One lysine stands out on the TfoX/Sxy family protein of Avibacterium paragallinarum: it projects from a helix into a cradle of aromatic and acidic side chains on the starting antibody Fv. Every structure and outcome here is a model's prediction, plausible but never verified by measurement.

Target: MEQVESEQKKKALSKEGSIKNLINLSIKHERLLHKIDVDSVETFFEVGPAHCYIELRKRGFSVNLAFFWSLTAAYLNKHFTLLTQEEKDNALELLNDLLANEGMRQINLIKD

Starting Fv: VH: EVQLVQSGAEVKKPGESLKISCRGSGYDFTKYWTGWVRQMPGKGLEWMGIIYPGDSDARYSPSFQGQVTISADKSINTAYLQWSSLKASDTAMYYCARFSLPTSRRLKPKEYWGQGTLVTVSS VL: DIQMTQSPSSLSASVGDRVTITCRASQSIKKDLNWYQQKPGKTPKLLIYAARRLQSGVPSRFSGSGSGTDFTLTISSLQPEDFATYYCQQFVYLSSASFGQGTKVEIK

The predicted pose of the binder on its target:
Amino acid sequence: MEQVESEQKKKALSKEGSIKNLINLSIKHERLLHKIDVDSVETFFEVGPAHCYIELRKRGFSVNLAFFWSLTAAYLNKHFTLLTQEEKDNALELLNDLLANEGMRQINLIKD
Amino acid sequence: EVQLVQSGAEVKKPGESLKISCRGSGYDFTKYWTGWVRQMPGKGLEWMGIIYPGDSDARYSPSFQGQVTISADKSINTAYLQWSSLKASDTAMYYCARFSLPTSRRLKPKEYWGQGTLVTVSS
Amino acid sequence: DIQMTQSPSSLSASVGDRVTITCRASQSIKKDLNWYQQKPGKTPKLLIYAARRLQSGVPSRFSGSGSGTDFTLTISSLQPEDFATYYCQQFVYLSSASFGQGTKVEIK
């Protein structure tokens, strides 16, 4: 049920919105995503935060981990302060898998 | 319809300056990269550089860094390639194109080319 | 700087032949390789992106393979309209998207 509602909400957001209007995101996020051909809300949800972050880093754009969390929270349609530890761990695990596949340095965070 | 229309052919002498143009239409010019490619007569393609008109972020091939200026005027949806002092070796066809930088290898690139501008530099 | 070396520089083949063109990068570019076709008097046309992926509207007789430093463009059954020059291009970084020297394919 929560998964169905989330997919319906993402579909509605993709039809009506600009990336800069997604929760946690701004014109700065939108401009960076446009530079890597993520030019719509629909494409953002299709590609996902980890692939967007890696492509920006790979192409030489300066983005930090806070940027990744903003994308992750926007993807989950919640304020970034409401990301649970499980959500952060899952997102980081995927990101690290993709970084390893690209031969890039993985992100190792020490848990509290 | 996406189109890139380049300025007309140029015949110049060595030492003269030149600015050729590439006008994009049918899309938001400020949201896509526009690049320049040189092709000397009978030769292959050469990457010159690229610009993001939305913030004028320009990147040059090492072979062309300091040799040309790539710029854009987003108010008229136009990118430019400019020389301060032409050489005979600048004789070539110059293409502009809207290039795609796909975020993953699953996205198909959307690439559109201008018709080319022939520049002839001779005494 | 990443140098791209194509071979052969030219070839002649008959309609129906299998044609293979190779491209070698001076360092690993993983799968960040494009193939272009250019016919005389025309603008370049993107055929293959990401080493293996076929662009929309490109016939299935074209295929790409390779990863790292060694890449191949194959035309499984050469057609008269395939008479052109073919270029590989690495597109790893915005400033260094270099092309190979080209391979001219001539029909016997």

Numbering is sequential along each chain. Antibody residues are marked VH or VL, and unmarked residues belong to the target.

The lysine is Lys35, surrounded by VH Trp33, Tyr52, Asp55 and Asp57. Nearby, loop residues Asp37 and Asp39 take hydrogen bonds from VH, while VL meets Lys58, Arg59 and Glu102. Each candidate is made from and compared with the incumbent, the best design so far.

## Candidate 1: VH 105

What does VH R105K, exchanging one positive side chain for another in CDR-H3, do?

Prediction: Computed binding is about level, and the starting design stays. The arginine forms a salt bridge with Glu102 but sits near the like-charged Lys58. Lysine leaves both and rests against His51, so the lost attraction and the relieved repulsion may cancel.

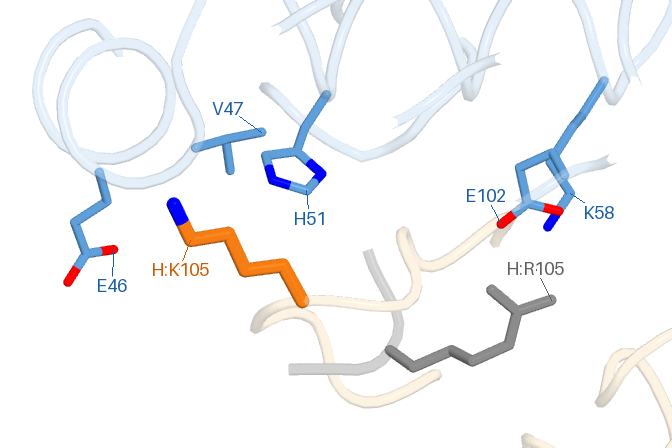
VH R105K with target His51, Lys58 and Glu102; in close-ups the old side chain is gray, the new one orange and the target blue. The close-ups each come from a single predicted structure, whose polar contacts are dashed; a bond that most other predictions lack is treated as absent in the text.

## Candidate 2: VH 102

How does VH P102F, placing an aromatic ring in CDR-H3, fare?

Prediction: It ranks better and becomes the incumbent. Proline only grazes the target, whereas phenylalanine lies against Ile36, Val38, Val47 and Glu55, and its backbone hydrogen-bonds to Asp37. The ring probably covers a largely nonpolar patch that proline is too small to fill.

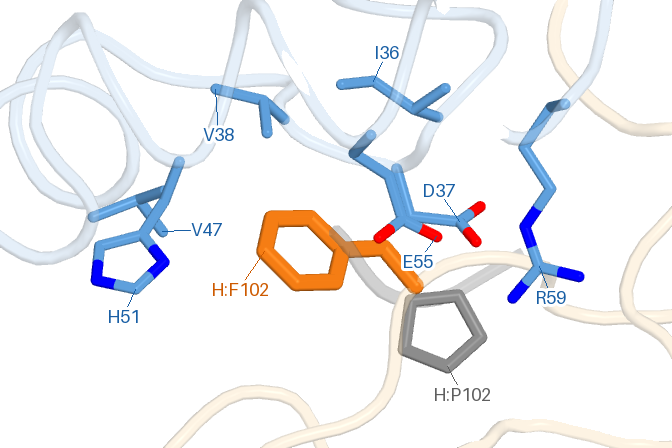
VH P102F with target Ile36, Asp37, Val38, Val47 and Glu55.

## Candidate 3: VH 101 and 107

What if two CDR-H3 leucines turn aromatic, in VH L101W+L107Y?

Prediction: Predicted affinity falls, so both leucines stay. Tryptophan keeps the leucine's backbone hydrogen bonds to Asp37 and Arg59 and adds nothing. Tyrosine still touches Thr43 but trades Val47 for contact and a hydrogen bond with Glu46. Losing nonpolar contact may be the cost, though either replacement could be responsible.

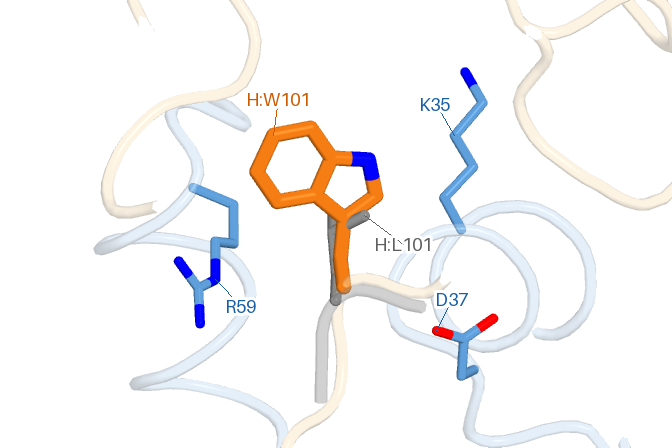
VH L101W with target Lys35, Asp37 and Arg59.

## Candidate 4: VH 106 and VL 91

What comes of VH R106I + VL F91Y, in CDR-H3 and CDR-L3?

Prediction: The pair is predicted to stabilize the complex, and both are carried forward. Isoleucine gives up arginine's salt bridge with Glu46 to settle against Val47 and His51. VL 91 keeps its backbone hydrogen bond to Arg59, and VL Asp32 gains a salt bridge there. Burying nonpolar surface may outweigh the lost ion pair, but the credit is shared.

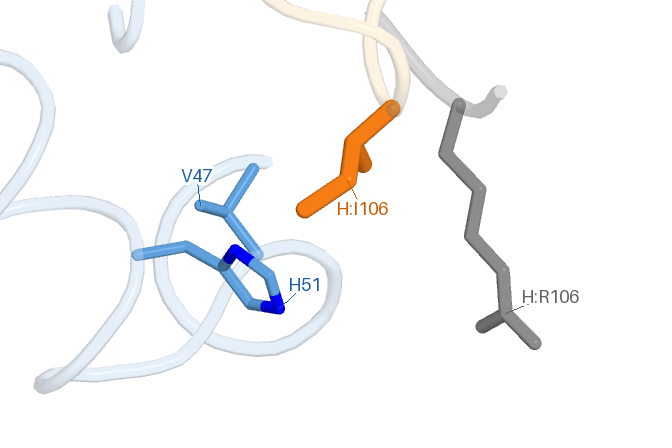
VH R106I with target Val47 and His51, the old binder laid onto the new pose.

## Candidate 5: VH 32, VH 102 and VL 93

What happens when three rings give way, in VH Y32D+F102P + VL Y93N?

Prediction: Computed binding goes down sharply, and the incumbent holds. In CDR-H1, VH Tyr32 touches and hydrogen-bonds to Asp39; aspartate loses this and brings its charge near Asp37. Proline loses phenylalanine's contact with Ile36 and only brushes Arg59. VL 93 has no steady contact either way, so the VH replacements are the likelier causes.

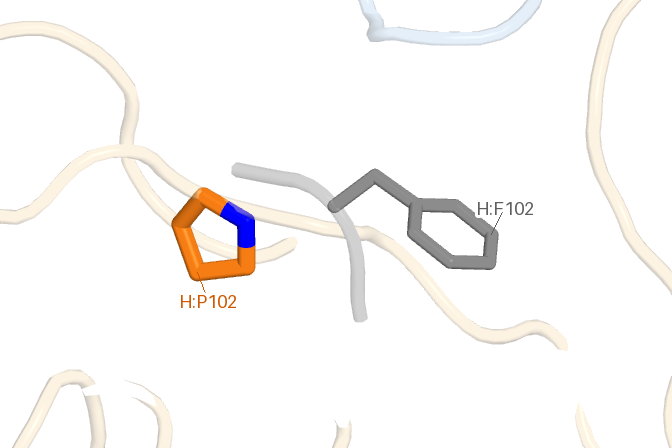
VH F102P, the old binder laid onto the new pose, with no target residue close enough to draw.

## Candidate 6: VH 32

What does VH Y32L do on its own?

Prediction: It ranks worse, and tyrosine stays. Leucine loses both the contact and the hydrogen bond with Asp39, and merely skims Asp37. It carries no charge, so repulsion is not needed for a loss here: this acidic loop seems to prefer tyrosine's reach and hydroxyl.

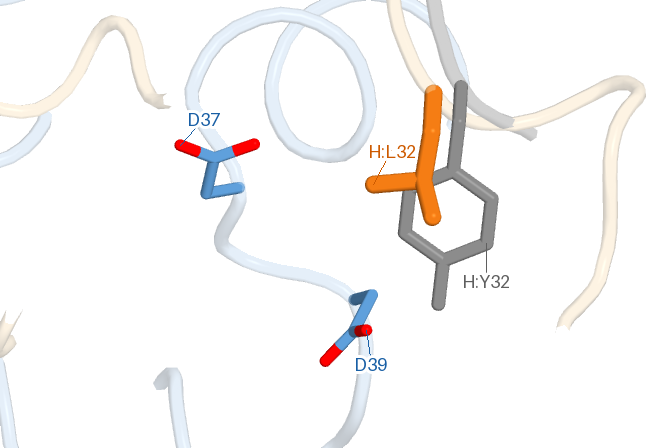
VH Y32L with target Asp37 and Asp39.

## Candidate 7: VH 52 and VL 32

Where does VH Y52F + VL D32T, in CDR-H2 and CDR-L1, leave us?

Prediction: Predicted affinity rises, and this is the new incumbent. Without the hydroxyl, the VH ring still lies against His34 and Lys35 and also reaches Arg31. Threonine forfeits the salt bridges to Lys58 and Arg59, while VL Lys30 gains one with Glu102. Closer seating around Lys35 may pay for the loss, though neither replacement is tested alone.

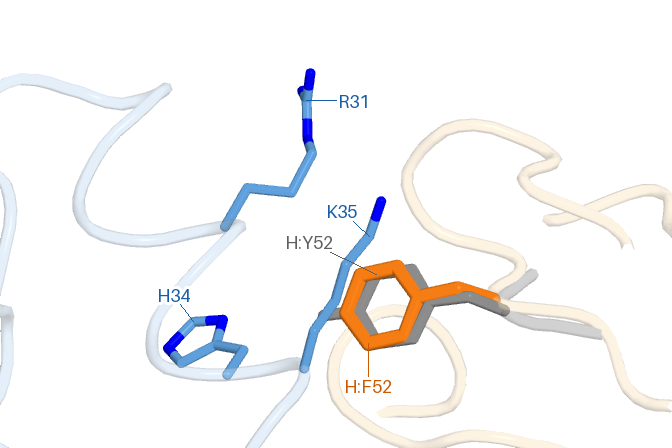
VH Y52F with target Arg31, His34 and Lys35.

## Candidate 8: VH 103

Does VH T103N, a polar exchange in CDR-H3, matter?

Prediction: The replacement is predicted to be damaging and is dropped. Neither side chain touches the target steadily, so direct contacts do not explain this. The loop may shift: its neighbours gain hydrogen bonds to Asp37, but VH Phe102 leaves Lys35 and Arg59, and VL Lys30 loses its salt bridge.

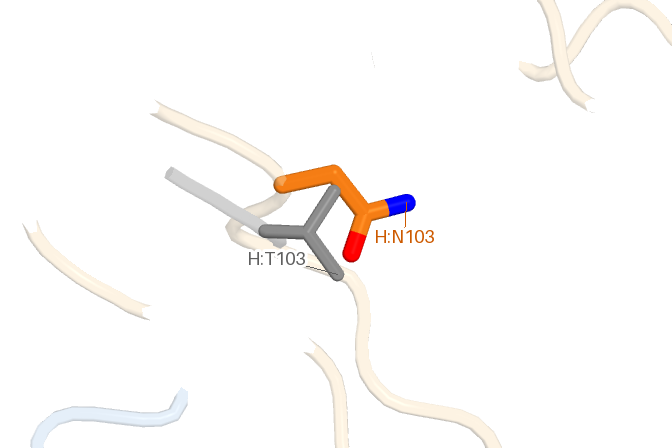
VH T103N, with no target residue close enough to draw.

## Candidate 9: VH 102 and 107

How does CDR-H3 respond to VH F102M+L107G?

Prediction: The pair is predicted to destabilize the complex greatly, and neither is kept. Phenylalanine spans Lys35, Ile36, Asp37, Glu55 and Arg59, while methionine retains only Asp37, adding a backbone hydrogen bond. Glycine loses leucine's contact with Asp37 and Val47. Both changes strip away nonpolar bulk, and glycine may also loosen the loop.

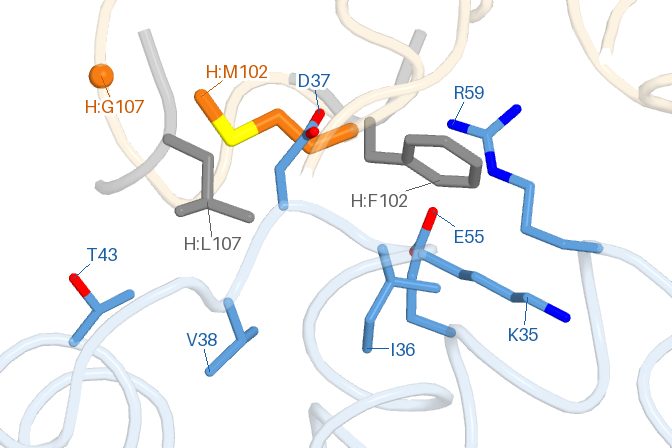
VH F102M+L107G with target Lys35, Ile36, Asp37, Glu55 and Arg59.

## Candidate 10: VH 57, VH 107 and VL 91

What is the effect of VH D57L+L107N + VL Y91A?

Prediction: It ranks far worse and is discarded. The model cannot place this variant reliably, so only the old contacts guide us. Leucine cannot form VH Asp57's salt bridge with Lys35, asparagine is a polar substitute beside Val47, and alanine removes a ring where the VL backbone meets Arg59. Any of these could contribute.

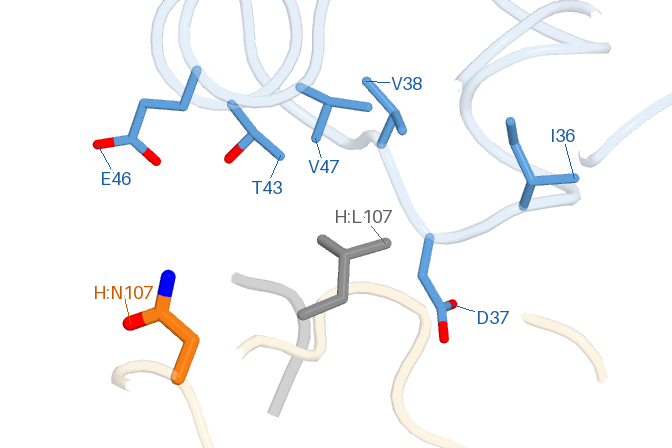
VH L107N with target Asp37 and Val47, the variant laid onto the earlier design's pose.

## Candidate 11: VH 57 and 100

And VH D57W+S100N, which enlarges two side chains?

Prediction: Computed binding drops steeply, leaving the incumbent in place. Again no trustworthy pose emerges. Tryptophan removes a charge partner of Lys35, and asparagine may crowd the spot where serine just reaches Asp37. Both candidates that replace VH Asp57 fare badly, suggesting that the acid matters, though neither isolates it.

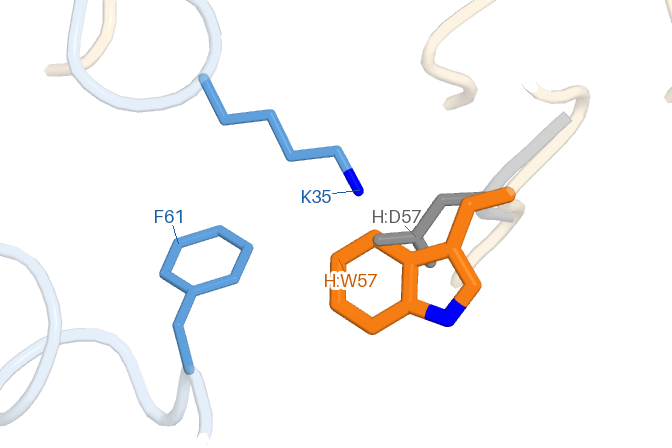
VH D57W with target Lys35 and Phe61, the variant laid onto the earlier design's pose.

## Candidate 12: VH 33

What about VH W33I, exchanging an aromatic for an aliphatic side chain in CDR-H1?

Prediction: This single replacement is predicted to be severely damaging, so tryptophan remains. It lies against Lys35 and Phe61 and hydrogen-bonds to the Lys35 backbone. The variant has no dependable pose, but isoleucine lacks both the broad face and the ring NH, so hydrophobicity alone seems insufficient.

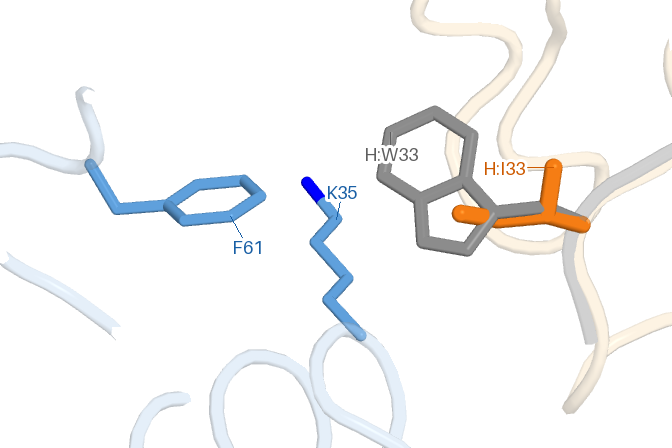
VH W33I with target Lys35 and Phe61, the variant laid onto the earlier design's pose.

## Candidate 13: VH 31 and 102

What follows from VH K31F+F102M, gaining a ring in CDR-H1 and losing one in CDR-H3?

Prediction: Computed binding goes down, and the incumbent stands. Phenylalanine at VH 31 keeps His34 but loses lysine's contact with Asp39 and the hydrogen bond to its backbone. Methionine touches Asp37, Val47 and Glu55 but leaves Lys35, Ile36 and Arg59. New hydrogen bonds from CDR-H3 to Asp37 and Glu55 apparently do not compensate.

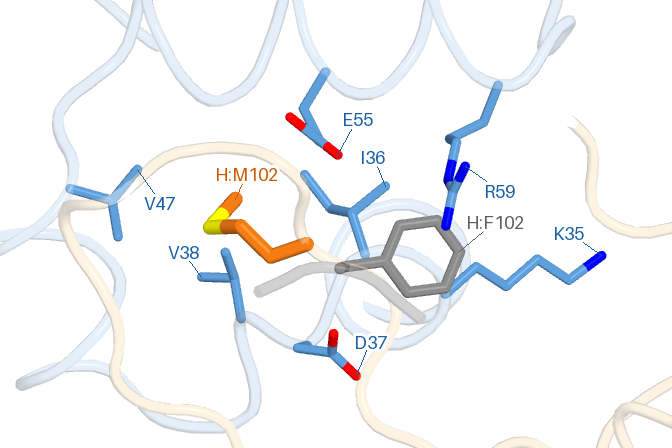
VH F102M with target Lys35, Ile36, Asp37, Val47, Glu55 and Arg59.

## Candidate 14: VH 32 and 55

How do the charge changes of VH Y32D+D55R play out?

Prediction: Predicted affinity falls a long way, and both are dropped. VH Asp55 touches Arg31 and forms a salt bridge with Lys35, while VH Tyr32 holds Asp39. With the new pose uncertain, we can only infer that each replacement sets like charge against like.

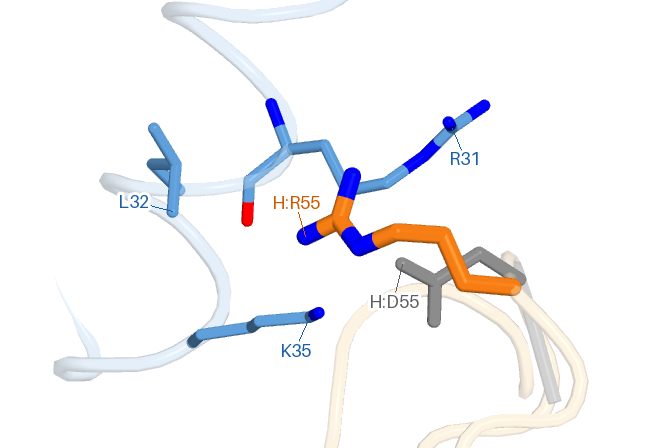
VH D55R with target Arg31, Leu32 and Lys35, the variant laid onto the earlier design's pose.

## Candidate 15: VL 32 and 94

What does VL T32S+L94R do in CDR-L1 and CDR-L3?

Prediction: It ranks far worse and is not kept. Serine, like threonine, hardly meets the target. Arginine gains a hydrogen bond between its backbone and that of Arg59 but loses leucine's contact with Phe61, which VH Trp33 also leaves. Uncovering Phe61 and adding positive charge near Arg59 are plausible causes.

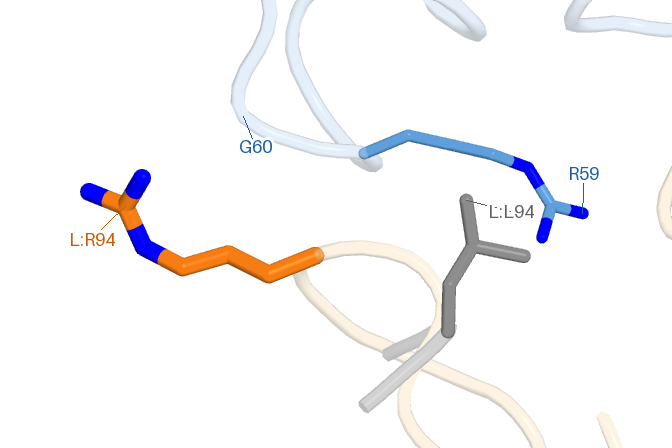
VL L94R with target Arg59 and Gly60, the old binder laid onto the new pose.

## Candidate 16: VH 106 and VL 92

Where does VH I106N + VL V92L land?

Prediction: The pair is predicted to destabilize the complex, so the incumbent continues. Isoleucine rests on Glu46 and Val47, whereas asparagine only grazes Glu46. VL 92 loses its faint touch on Arg59. This fits a preference for nonpolar bulk near Val47, without isolating it.

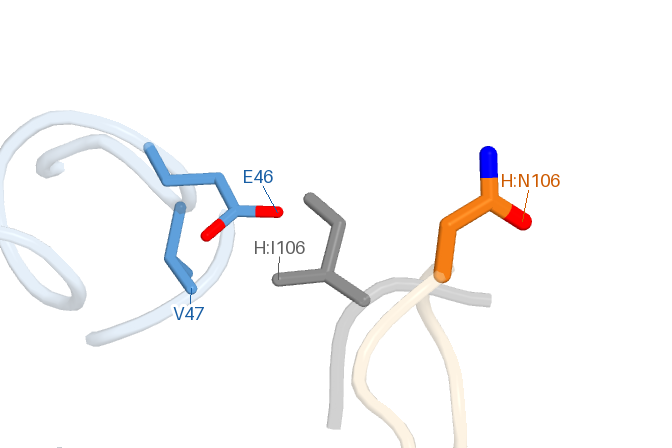
VH I106N with target Glu46 and Val47.

## Candidate 17: VH 103, VL 30 and VL 32

What results from VH T103S + VL K30R+T32D?

Prediction: The set is predicted to be advantageous, and all three are kept. The returning VL Asp32 restores the salt bridges with Lys58 and Arg59. Arginine keeps lysine's hydrogen bond to the Glu102 backbone but lies against that residue without the salt bridge. Serine lightly touches Asp37 and Glu55. Restored charge pairing is a likely contributor, though candidate 7 advances without it.

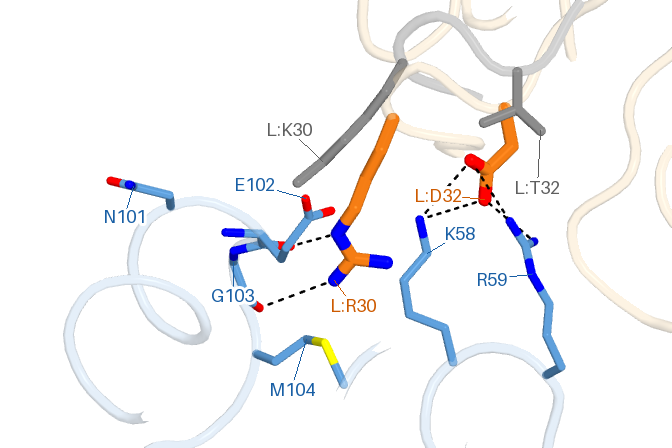
VL K30R+T32D with target Lys58, Arg59 and Glu102.

## What the target wants

Candidate 17 is the best design overall and ranks far better than the start, with a confidently modelled interface. It carries VH Y52F+P102F+T103S+R106I + VL K30R+F91Y.

Final Fv: VH: EVQLVQSGAEVKKPGESLKISCRGSGYDFTKYWTGWVRQMPGKGLEWMGIIFPGDSDARYSPSFQGQVTISADKSINTAYLQWSSLKASDTAMYYCARFSLFSSRILKPKEYWGQGTLVTVSS VL: DIQMTQSPSSLSASVGDRVTITCRASQSIRKDLNWYQQKPGKTPKLLIYAARRLQSGVPSRFSGSGSGTDFTLTISSLQPEDFATYYCQQYVYLSSASFGQGTKVEIK

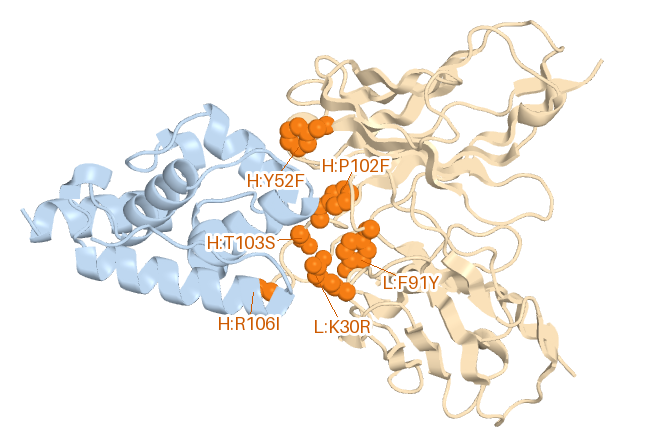
The whole final complex, target pale blue and binder pale orange, with side chains that differ from the start as orange spheres.

The predictions favor an aromatic and acidic cradle for Lys35: tryptophan at VH 33, a ring at VH 52, and aspartates at VH 55 and 57. Near Asp39 they favor VH Tyr32 and Lys31. In CDR-H3 they favor phenylalanine at VH 102, although its partners shift and only Arg59 remains in the final model, along with aliphatic VH Ile106 and Leu107 over Val47. On VL, they favor Leu94 against Phe61, a basic residue at 30 near Glu102, and probably Asp32 facing Lys58 and Arg59.

Single replacements directly support only VH Tyr32, Trp33 and Phe102, and threonine over asparagine at VH 103; the rest is inferred from combinations. The predictions disfavor acid at VH 32, positive charge at VH 55 or VL 94, and giving up close nonpolar contact merely to gain a hydrogen bond.